# Antibody Fv variants against a Pseudomonas TrfB domain protein

The target is a TrfB transcriptional repressor protein domain-containing protein from Pseudomonas.

Target sequence: MTTLQIMSALEFDEQKHKLRTLSAQTNQLARLVLVDGLNNTKAAEIVGMSRQNVNGAMNRVKALLADMPADYVYVKEWMPAKMATEVRAKLKAQKVKNVSGENKSNICK

Starting Fv, numbered sequentially along each chain: VH: EVTLKESGPALVKPTQTLTLTCTFSGFSMSGRGYGVGWIRQPPGKALEWLANIYSFDVKLYNPSLKNRLTISKDTSKNQVVLTMTNMDPVDTATYYCARIYRGVFDVWGQGTMVTVSS VL: DIQMTQSPSSLSASVGDRVTITCLASEDIDNRLAWYQQKPGKAPKLLIYAADNLQSGVPSRFSGSGSGTDYTLTISSLQPEDFATYYCQQYYGSTDTFGGGTKVEIK

The predicted pose of the binder on its target:
């Protein structure tokens, strides 16, 4: 599961420990977006974060909540079918490199 | 079923403070992207956004009116209250409350007409 | 503040016509655009959110398109019940801004 849903305050509090390495500003941003349902730009204005930085901050939040490295991103884009096939093949190869067999990525189903 | 209903005075004198209450049912302000907003519409004119309130008590106000507006909530009563000070005849309008979900006003109350005159 | 310019302010059309209403934002709003329908004496009703997503219960003859600053509401085949005023609304920034409205009248 790579798409995060808007959640209740209780559900957020249950996962908040995964965000402990992020700044207080980014934790507040996450709450505004994931619990209050604000878009990234509106939330960024409230916490005093630039519009240029908010997408990166939310990508790190989403990655950590999905138990992924903070430098991973979730992508949902239209693309040519050949390109999609290549992307899926590369993602599958990345999963095979994770030989531990632990919780795999939630990049795709 | 989600419903919202506005209540308050139909007539207000200039300089008085207007207090409007939005009573809602079918959802709660415990997260999940829900909020409540207020929008007004003068007779024959366009919609004008006034204020939003969210579950974490985050409040947003129309900057042109921010010094006159206060929004608050009582989660236990499923109520949101809007207060607008120093009313003027130009503030005569229908006032709506609406549920916010993922940034949009997806369910609206029926509206309440407020007339400001001597 | 993000300004929303809606055009035309009014139009006349016949049942069955294809109707197009436009909304221009003063800056890129990243598809944070909603469309509402309002009939006289009634509250507005959400039609479309996120520029092109049809709200549940809205007839499929309504569609939204656009990106960046330019957005369009289209009614593919106008019905008698579609005579109303239509508003766009941006929800990108810390304020919500409505367009001036487009009144759709029967010809």
């Amino acid at each position: 599961m790579t798409t995060l849903q808007i959640m209740s305050a209780l559900e957020f509090d249950e996962q908040k420990h995964k965000l402990r390495t992020l700044s207080a500003q980014t934790n507040q941003l996450a709450r505004l977006v994931l619990v209050d349902g604000l878009n990234n730009t509106k939330a960024a204005e409230i916490v005093g974060m630039s519009r240029q930085n908010v997408n990166g901050a939310m990508n790190r939040v989403k990655a950590l909540l999905a138990d992924m490295p903070a430098d991973y991103v979730y992508v949902k884009e239209w693309m040519p079918a050949k390109m999609a096939t290549e992307v899926r093949a590369k993602l599958k190869a990345q999963k095979v490199k994770n030989v531990s067999g632990e919780n795999k990525s939630n990049i795709c189903k | 079923e989600v419903t919202l209903k506005e209540s308050g005075p139909a007539l207000v004198k200039p300089t008085q403070t207007l207090t409007l209450t939005c009573t809602f049912s079918g959802f709660s302000m415990s997260g999940r992207g829900y909020g409540v907003g207020w929008i007004r519409q003068p007779p024959g004119k366009a919609l004008e956004w006034l204020a939003n309130i969210y579950s974490f008590d985050v409040k947003l106000y129309n900057p042109s009116l921010k010094n006159r507006l206060t929004i608050s909530k009582d989660t236990s009563k499923n109520q949101v209250v809007l207060t607008m000070t120093n009313m003027d005849p130009v503030d005569t309008a229908t006032y709506y409350c609406a549920r916010i979900y993922r940034g949009v006003f997806d369910v609206w109350g029926q509206g309440t007409m407020v007339t400001v005159s001597s | 503040d993000i300004q929303m310019t809606q055009s035309p302010s009014s139009l006349s059309a016949s049942v069955g016509d294809r109707v197009t209403i436009t909304c221009l934002a003063s800056e890129d709003i990243d598809n944070r655009l909603a469309w509402y329908q309002q009939k006289p004496g009634k509250a507005p009703k959400l039609l479309i959110y996120a520029a092109d997503n049809l709200q549940s219960g809205v007839p499929s003859r309504f569609s939204g398109s656009g990106s960046g600053t330019d957005y369009t509401l289209t009614i593919s085949s106008l019905q008698p019940e579609d005579f109303a005023t239509y508003y766009c609304q941006q929800y990108y920034g810390s304020t919500d801004t409505f367009g001036g409205g487009t009144k759709v009248e029967i010809k």

All structures and binding effects described here are computed predictions, not measurements.

## Round 1: VL serine 94 to aspartate

Bearing aspartate at VL 94, the binder is predicted to bind the target less strongly than the starting design. Neither version settles into a reliable pose, so contacts cannot explain this CDR-L3 result. The starting design remains the running best.

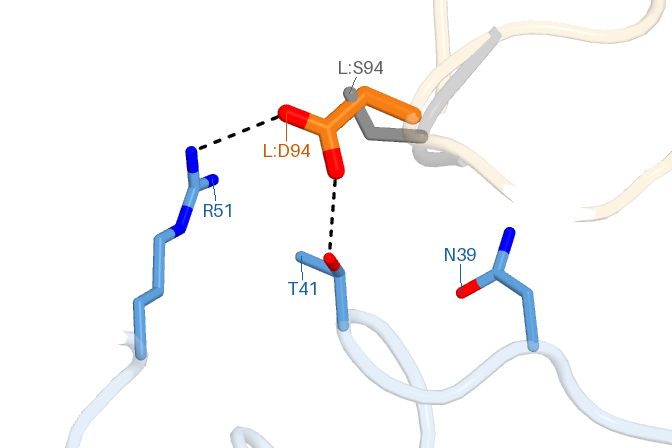
VL serine 94 to aspartate, with the old side chain in gray, the new one in orange, and target Asn39, Thr41 and Arg51 in blue. Throughout, dashed lines are the polar contacts of just the one model drawn; some don't hold up in repeat predictions, and the text doesn't count them.

## Round 2: VH glycine 33 to histidine

The VH His33 variant is expected to bind less avidly than the running best. The placement of this CDR-H1 residue is uncertain before and after, leaving the cause open. The swap is dropped.

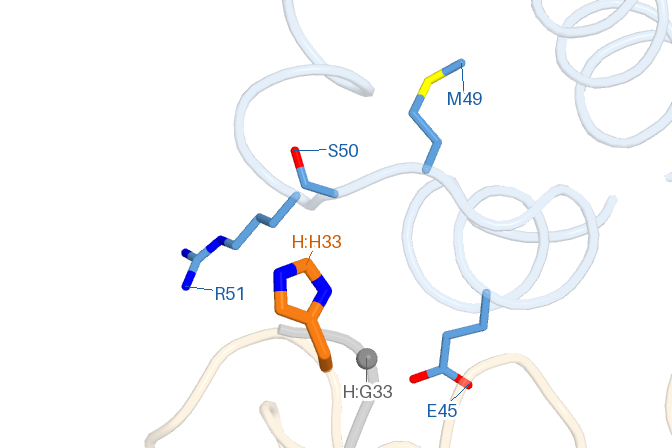
VH glycine 33 to histidine, with target Glu45, Met49, Ser50 and Arg51.

## Round 3: VL tyrosine 92 to leucine

Leucine at VL 92 seems to enhance predicted affinity. A well-defined pose now appears: in CDR-L3, Leu92 rests against target Thr41, while its backbone hydrogen-bonds to target Asn39 and to the backbone of target Lys42. The smaller side chain may let the loop sit closer, though the tyrosine version offers no dependable pose for comparison. This variant becomes the running best.

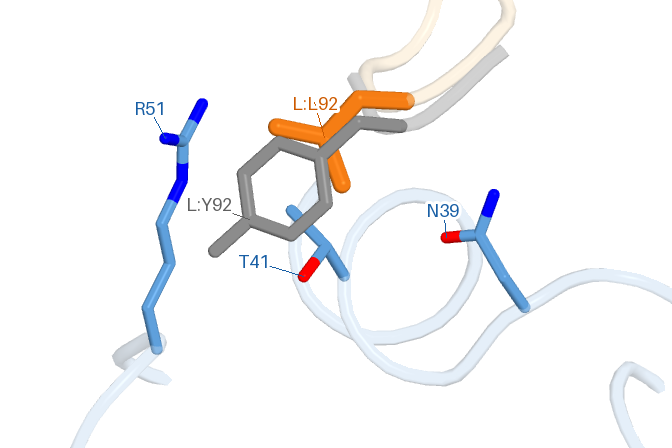
VL tyrosine 92 to leucine, with target Asn39, Thr41 and Arg51.

## Round 4: VH tyrosine 54 to glutamate

As modelled, the VH Glu54 form grips the target far less tightly. Tyr54, in CDR-H2, lies against target Asp36 and Leu38, whereas the variant has no convincing pose. Glutamate probably gives up the ring's packing while bringing a negative charge near the target's aspartate. Tyrosine stays.

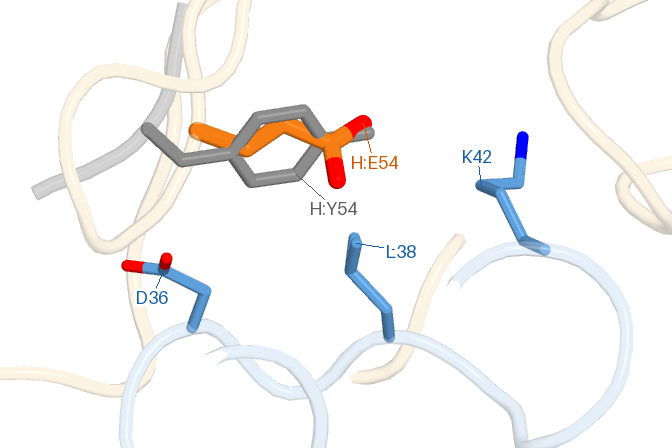
VH tyrosine 54 to glutamate, with target Asp36, Leu38 and Lys42.

## Round 5: VH valine 58 to tryptophan

With tryptophan at VH 58, the binder is predicted to bind much less strongly. Val58 in CDR-H2 makes a hydrophobic contact with target Leu32, and after the swap the complex is poorly defined. The indole may be too bulky for this spot, and valine is kept.

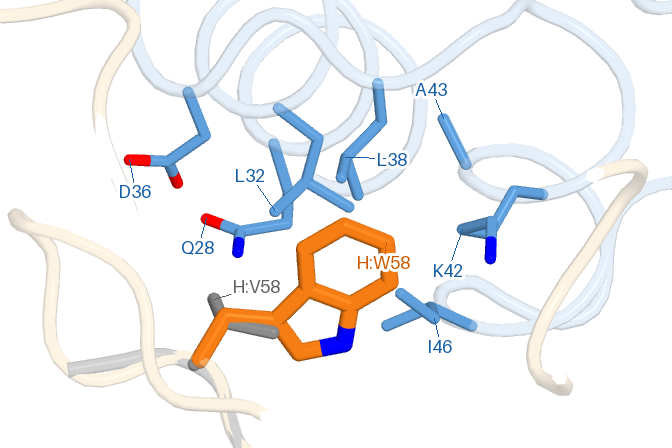
VH valine 58 to tryptophan, with target residues including Leu32, Asp36 and Ile46.

## Round 6: VH leucine 60 to arginine

The VH Arg60 variant is expected to bind less avidly than the running best. Leu60 in CDR-H2 leans on target Lys42 and Ile46, but with arginine the pose becomes uncertain. A positive charge plausibly fits poorly beside a lysine and a hydrophobic side chain. Leucine stays.

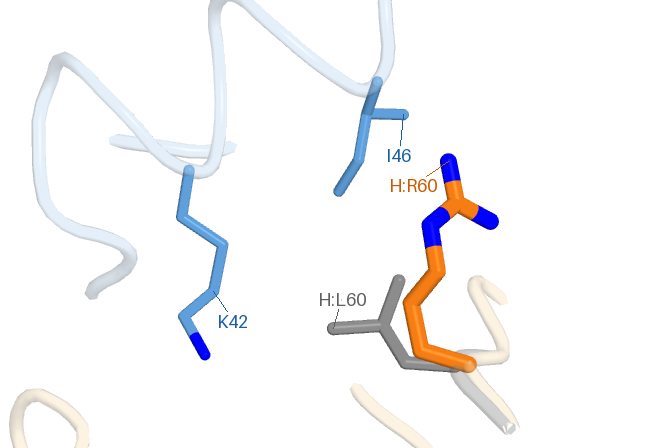
VH leucine 60 to arginine, with target Lys42 and Ile46.

## Round 7: VH phenylalanine 56 to threonine

Threonine at VH 56 appears to enhance computed affinity greatly. Phe56 in CDR-H2 touches target Arg31 and Val35 and hydrogen-bonds through its backbone to target Asp36. Threonine keeps all of this, packs against that aspartate as well, and adds a side-chain hydrogen bond to it. A compact hydroxyl group probably suits the carboxylate better than a phenyl ring does. The swap is carried forward.

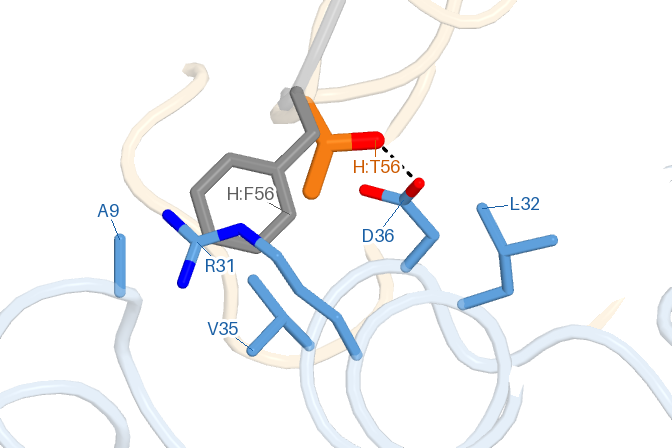
VH phenylalanine 56 to threonine, with target residues including Arg31, Val35 and Asp36.

## Round 8: VH glycine 33 to tryptophan

The VH Trp33 form is predicted to grip the target far less tightly. Gly33 shares a backbone-to-backbone hydrogen bond with target Val35, while the variant cannot be placed reliably. So close an approach of the main chains likely leaves little room for a large side chain. Glycine is retained.

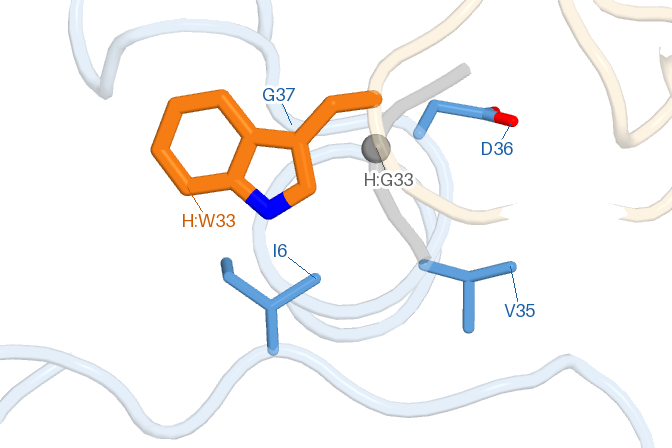
VH glycine 33 to tryptophan, with target Ile6, Val35, Asp36 and Gly37.

## Round 9: VH tyrosine 54 to arginine

Bearing arginine at VH 54, the binder is expected to bind much less strongly. Like tyrosine, arginine contacts target Asp36 and Leu38, and it adds a hydrogen bond to that aspartate's backbone. However, its charge sits near target Lys42, and VL Arg32 loses contact with target Asn39. Repulsion and the missing ring may outweigh the new bond. The swap is discarded.

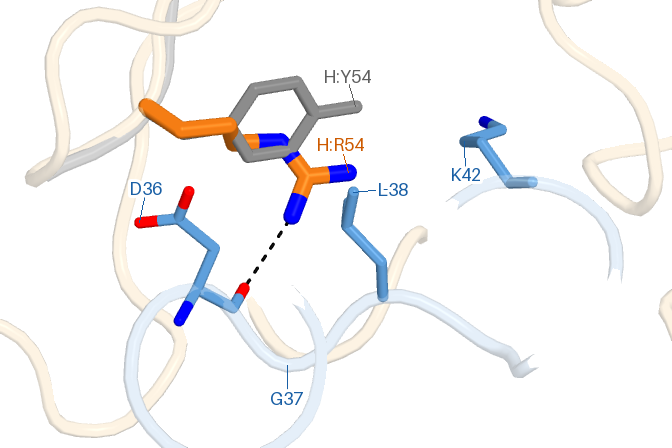
VH tyrosine 54 to arginine, with target Asp36, Gly37, Leu38 and Lys42.

## Round 10: VH threonine 56 to tyrosine

The VH Tyr56 variant is predicted to bind far less avidly than the running best. Tyrosine still meets target Arg31, Val35 and Asp36 and keeps the backbone bond to the aspartate, but threonine's side-chain bond is gone. VL Tyr91 also loses its backbone bond to target Lys42. A hydroxyl at the far end of a ring apparently cannot do the same job, and threonine stays.

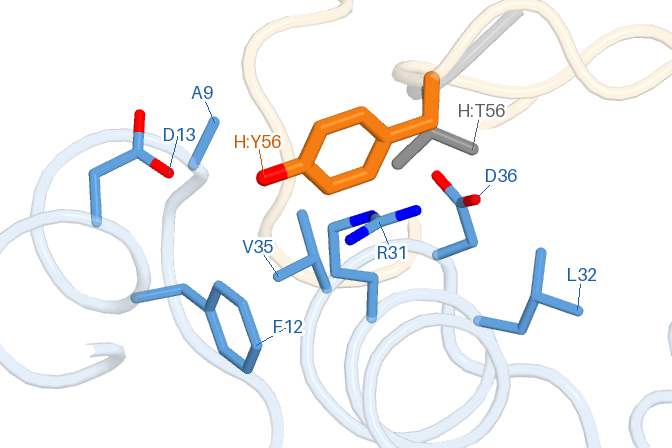
VH threonine 56 to tyrosine, with target residues including Arg31, Val35 and Asp36.

## Round 11: VL arginine 32 to tyrosine

Tyrosine at VL 32 seems to enhance modelled affinity. Both the old and new CDR-L1 residues lie against target Asn39, so the contacts alone do not explain the gain. The ring may offer the amide a flatter, more rigid surface. The swap joins the running best.

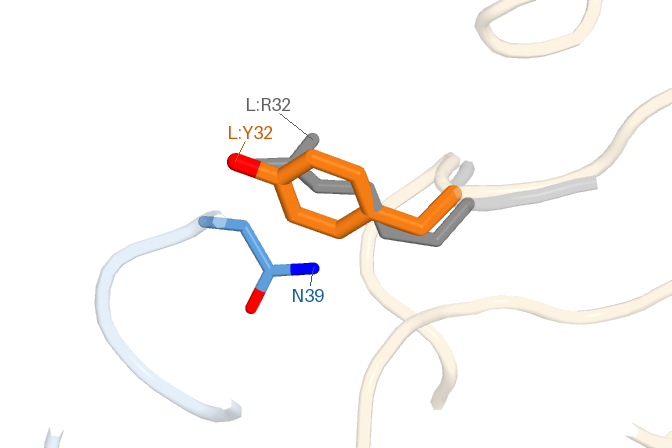
VL arginine 32 to tyrosine, with target Asn39.

## Round 12: VH tyrosine 54 to lysine

The VH Lys54 form grips the target far less tightly in the prediction. Lysine still reaches target Asp36 and Leu38, but VL Ser94 no longer packs against target Glu45. A flexible, charged chain seems a poor substitute for the ring, even beside an aspartate. The running best is unchanged.

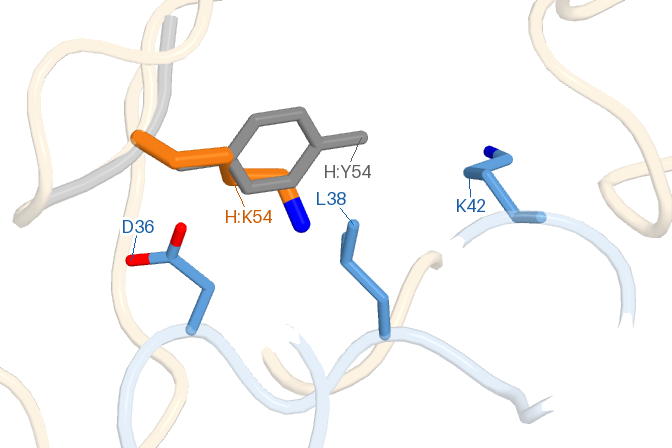
VH tyrosine 54 to lysine, with target Asp36, Leu38 and Lys42.

## Round 13: VH threonine 56 to histidine

With histidine at VH 56, the binder is predicted to bind much less strongly. Histidine gains contact with target Ala9 and a hydrogen bond to target Arg31, and VH Ser55 picks up a bond to target Asp36. Yet threonine's packing and side-chain bond with that aspartate are lost, and the additions apparently do not compensate. Threonine is kept.

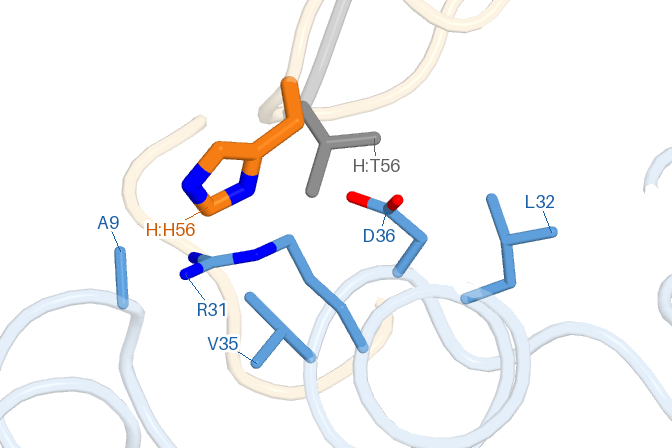
VH threonine 56 to histidine, with target Ala9, Arg31, Leu32, Val35 and Asp36.

## Round 14: VH glycine 31 to asparagine

Asparagine at VH 31 appears to diminish computed affinity sharply. Gly31 in CDR-H1 only grazes target Met7, Ser8, Ala9 and Val35, and asparagine makes no lasting contact. Its neighbours change too: VH Ser30 and Arg32 lose their main-chain bonds with target Ala9 and Met7, respectively. VH Arg32 also moves off target Ser8 onto Ile6 and Met7, bonding to the isoleucine's backbone. Glycine probably permits the loop shape that pairs the two backbones, and it stays.

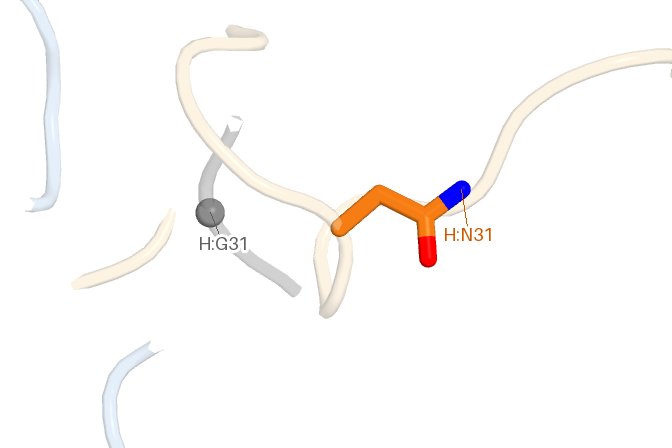
VH glycine 31 to asparagine, with no target residue close enough to be drawn.

## Round 15: VL serine 94 to asparagine

The VL Asn94 variant is expected to bind about as well as the running best. It retains serine's packing and backbone hydrogen bond with target Glu45 but lacks the side-chain bond, which suggests that this bond contributes little. The swap is not adopted.

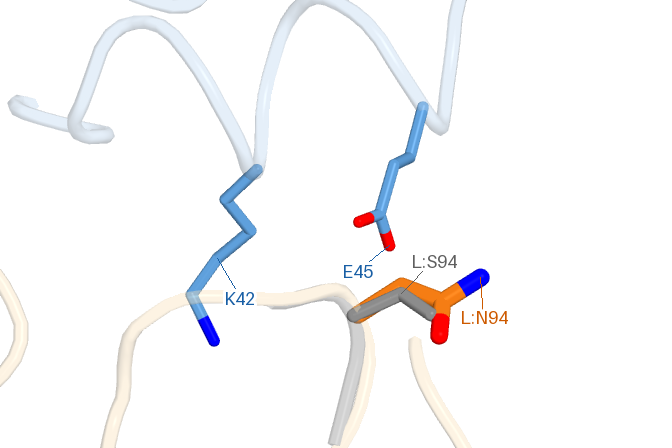
VL serine 94 to asparagine, with target Lys42 and Glu45.

## Round 16: VH tyrosine 54 to aspartate

As modelled, the VH Asp54 form grips the target much less tightly. The binder takes a different pose, and tyrosine's packing against target Asp36 and Leu38 gives way to no stable contact at this position. As with glutamate, lost ring surface and repulsion between acids are plausible causes. Tyrosine stays.

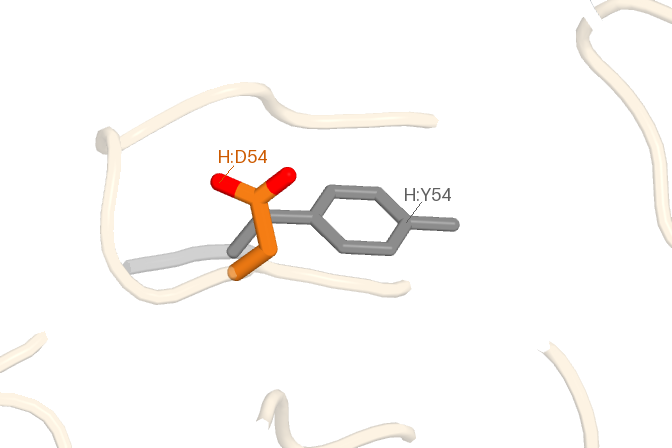
VH tyrosine 54 to aspartate, with no target residue near enough to be shown.

## Round 17: VH valine 58 to tryptophan

Bearing tryptophan at VH 58, now alongside VH Thr56 and VL Tyr32, the binder is predicted to bind less strongly. Valine touches target Leu32, while tryptophan reaches both Leu32 and Ile46. The wider contact does not explain the loss, though fitting the large ring may carry a cost. Valine is kept.

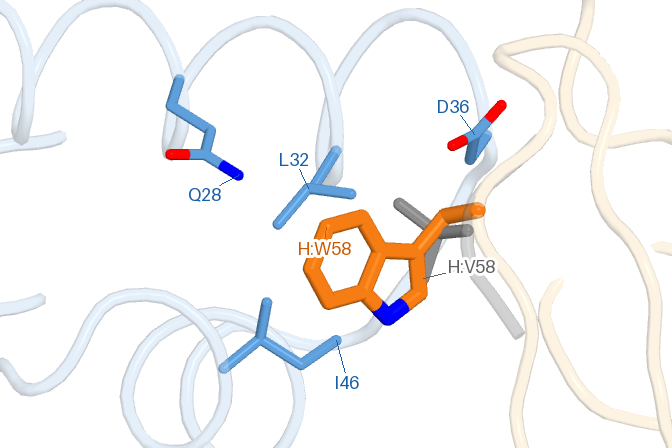
VH valine 58 to tryptophan, with target Gln28, Leu32, Asp36 and Ile46.

## Round 18: VL glycine 93 to serine

The VL Ser93 variant is expected to bind more avidly than the running best. Both residues hydrogen-bond through their backbone to target Lys42, so no new contact accounts for the gain. Serine may steady CDR-L3 by limiting its flexibility. The swap is kept.

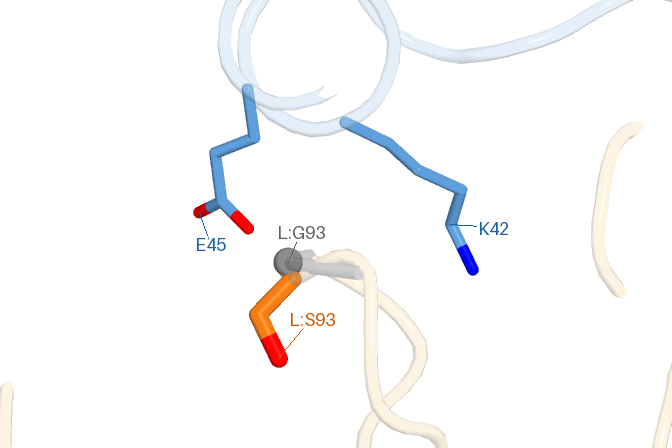
VL glycine 93 to serine, with target Lys42 and Glu45.

## The resulting design

The overall best combines VH phenylalanine 56 to threonine with VL arginine 32 to tyrosine, VL tyrosine 92 to leucine and VL glycine 93 to serine. It is predicted to bind far more strongly than the starting design, through a confidently modelled interface.

Final Fv: VH: EVTLKESGPALVKPTQTLTLTCTFSGFSMSGRGYGVGWIRQPPGKALEWLANIYSTDVKLYNPSLKNRLTISKDTSKNQVVLTMTNMDPVDTATYYCARIYRGVFDVWGQGTMVTVSS VL: DIQMTQSPSSLSASVGDRVTITCLASEDIDNYLAWYQQKPGKAPKLLIYAADNLQSGVPSRFSGSGSGTDYTLTISSLQPEDFATYYCQQYLSSTDTFGGGTKVEIK

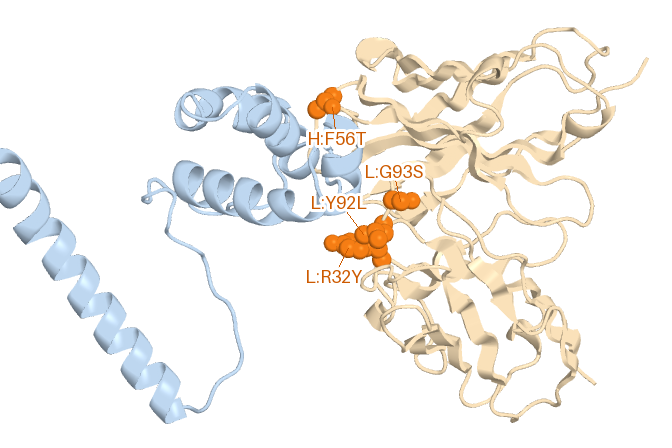
The whole final complex, with the target in pale blue, the binder in pale orange and the side chains that differ from the start as orange spheres.

## What the predictions favor

Around the target's helical Arg31, Leu32, Val35 and Asp36 and the nearby loop residue Leu38, the predictions favor closely fitted CDR-H2 side chains. These are an aromatic tyrosine at VH 54, a small threonine at VH 56 that bonds to the aspartate, and a compact valine at VH 58. Leucine at VH 60 extends the packing to target Lys42 and Ile46.

In CDR-H1 they favor glycine at VH 31 and 33, probably because it lets VH Ser30, Arg32 and Gly33 pair with the target backbone at Met7, Ala9 and Val35.

In VL, they favor tyrosine at 32 against target Asn39, leucine at 92 against target Thr41, and serine at 93, while serine and asparagine fare alike at 94. The backbone of VL 91 to 94 bonds to target Asn39, Lys42 and Glu45. The final model also has salt bridges from VL Glu27 to target Arg51 and from VL Asp96 to target Lys42, and VH Arg102 resting on target Ile6, though no swap tests these.

The changes to avoid are a charge of either sign at VH 54, aromatic rings at VH 56, tryptophan at VH 58, arginine at VH 60, and larger residues in place of the glycines at VH 31 and 33. Aspartate at VL 94 is also disfavored, although it is tried only in the starting design.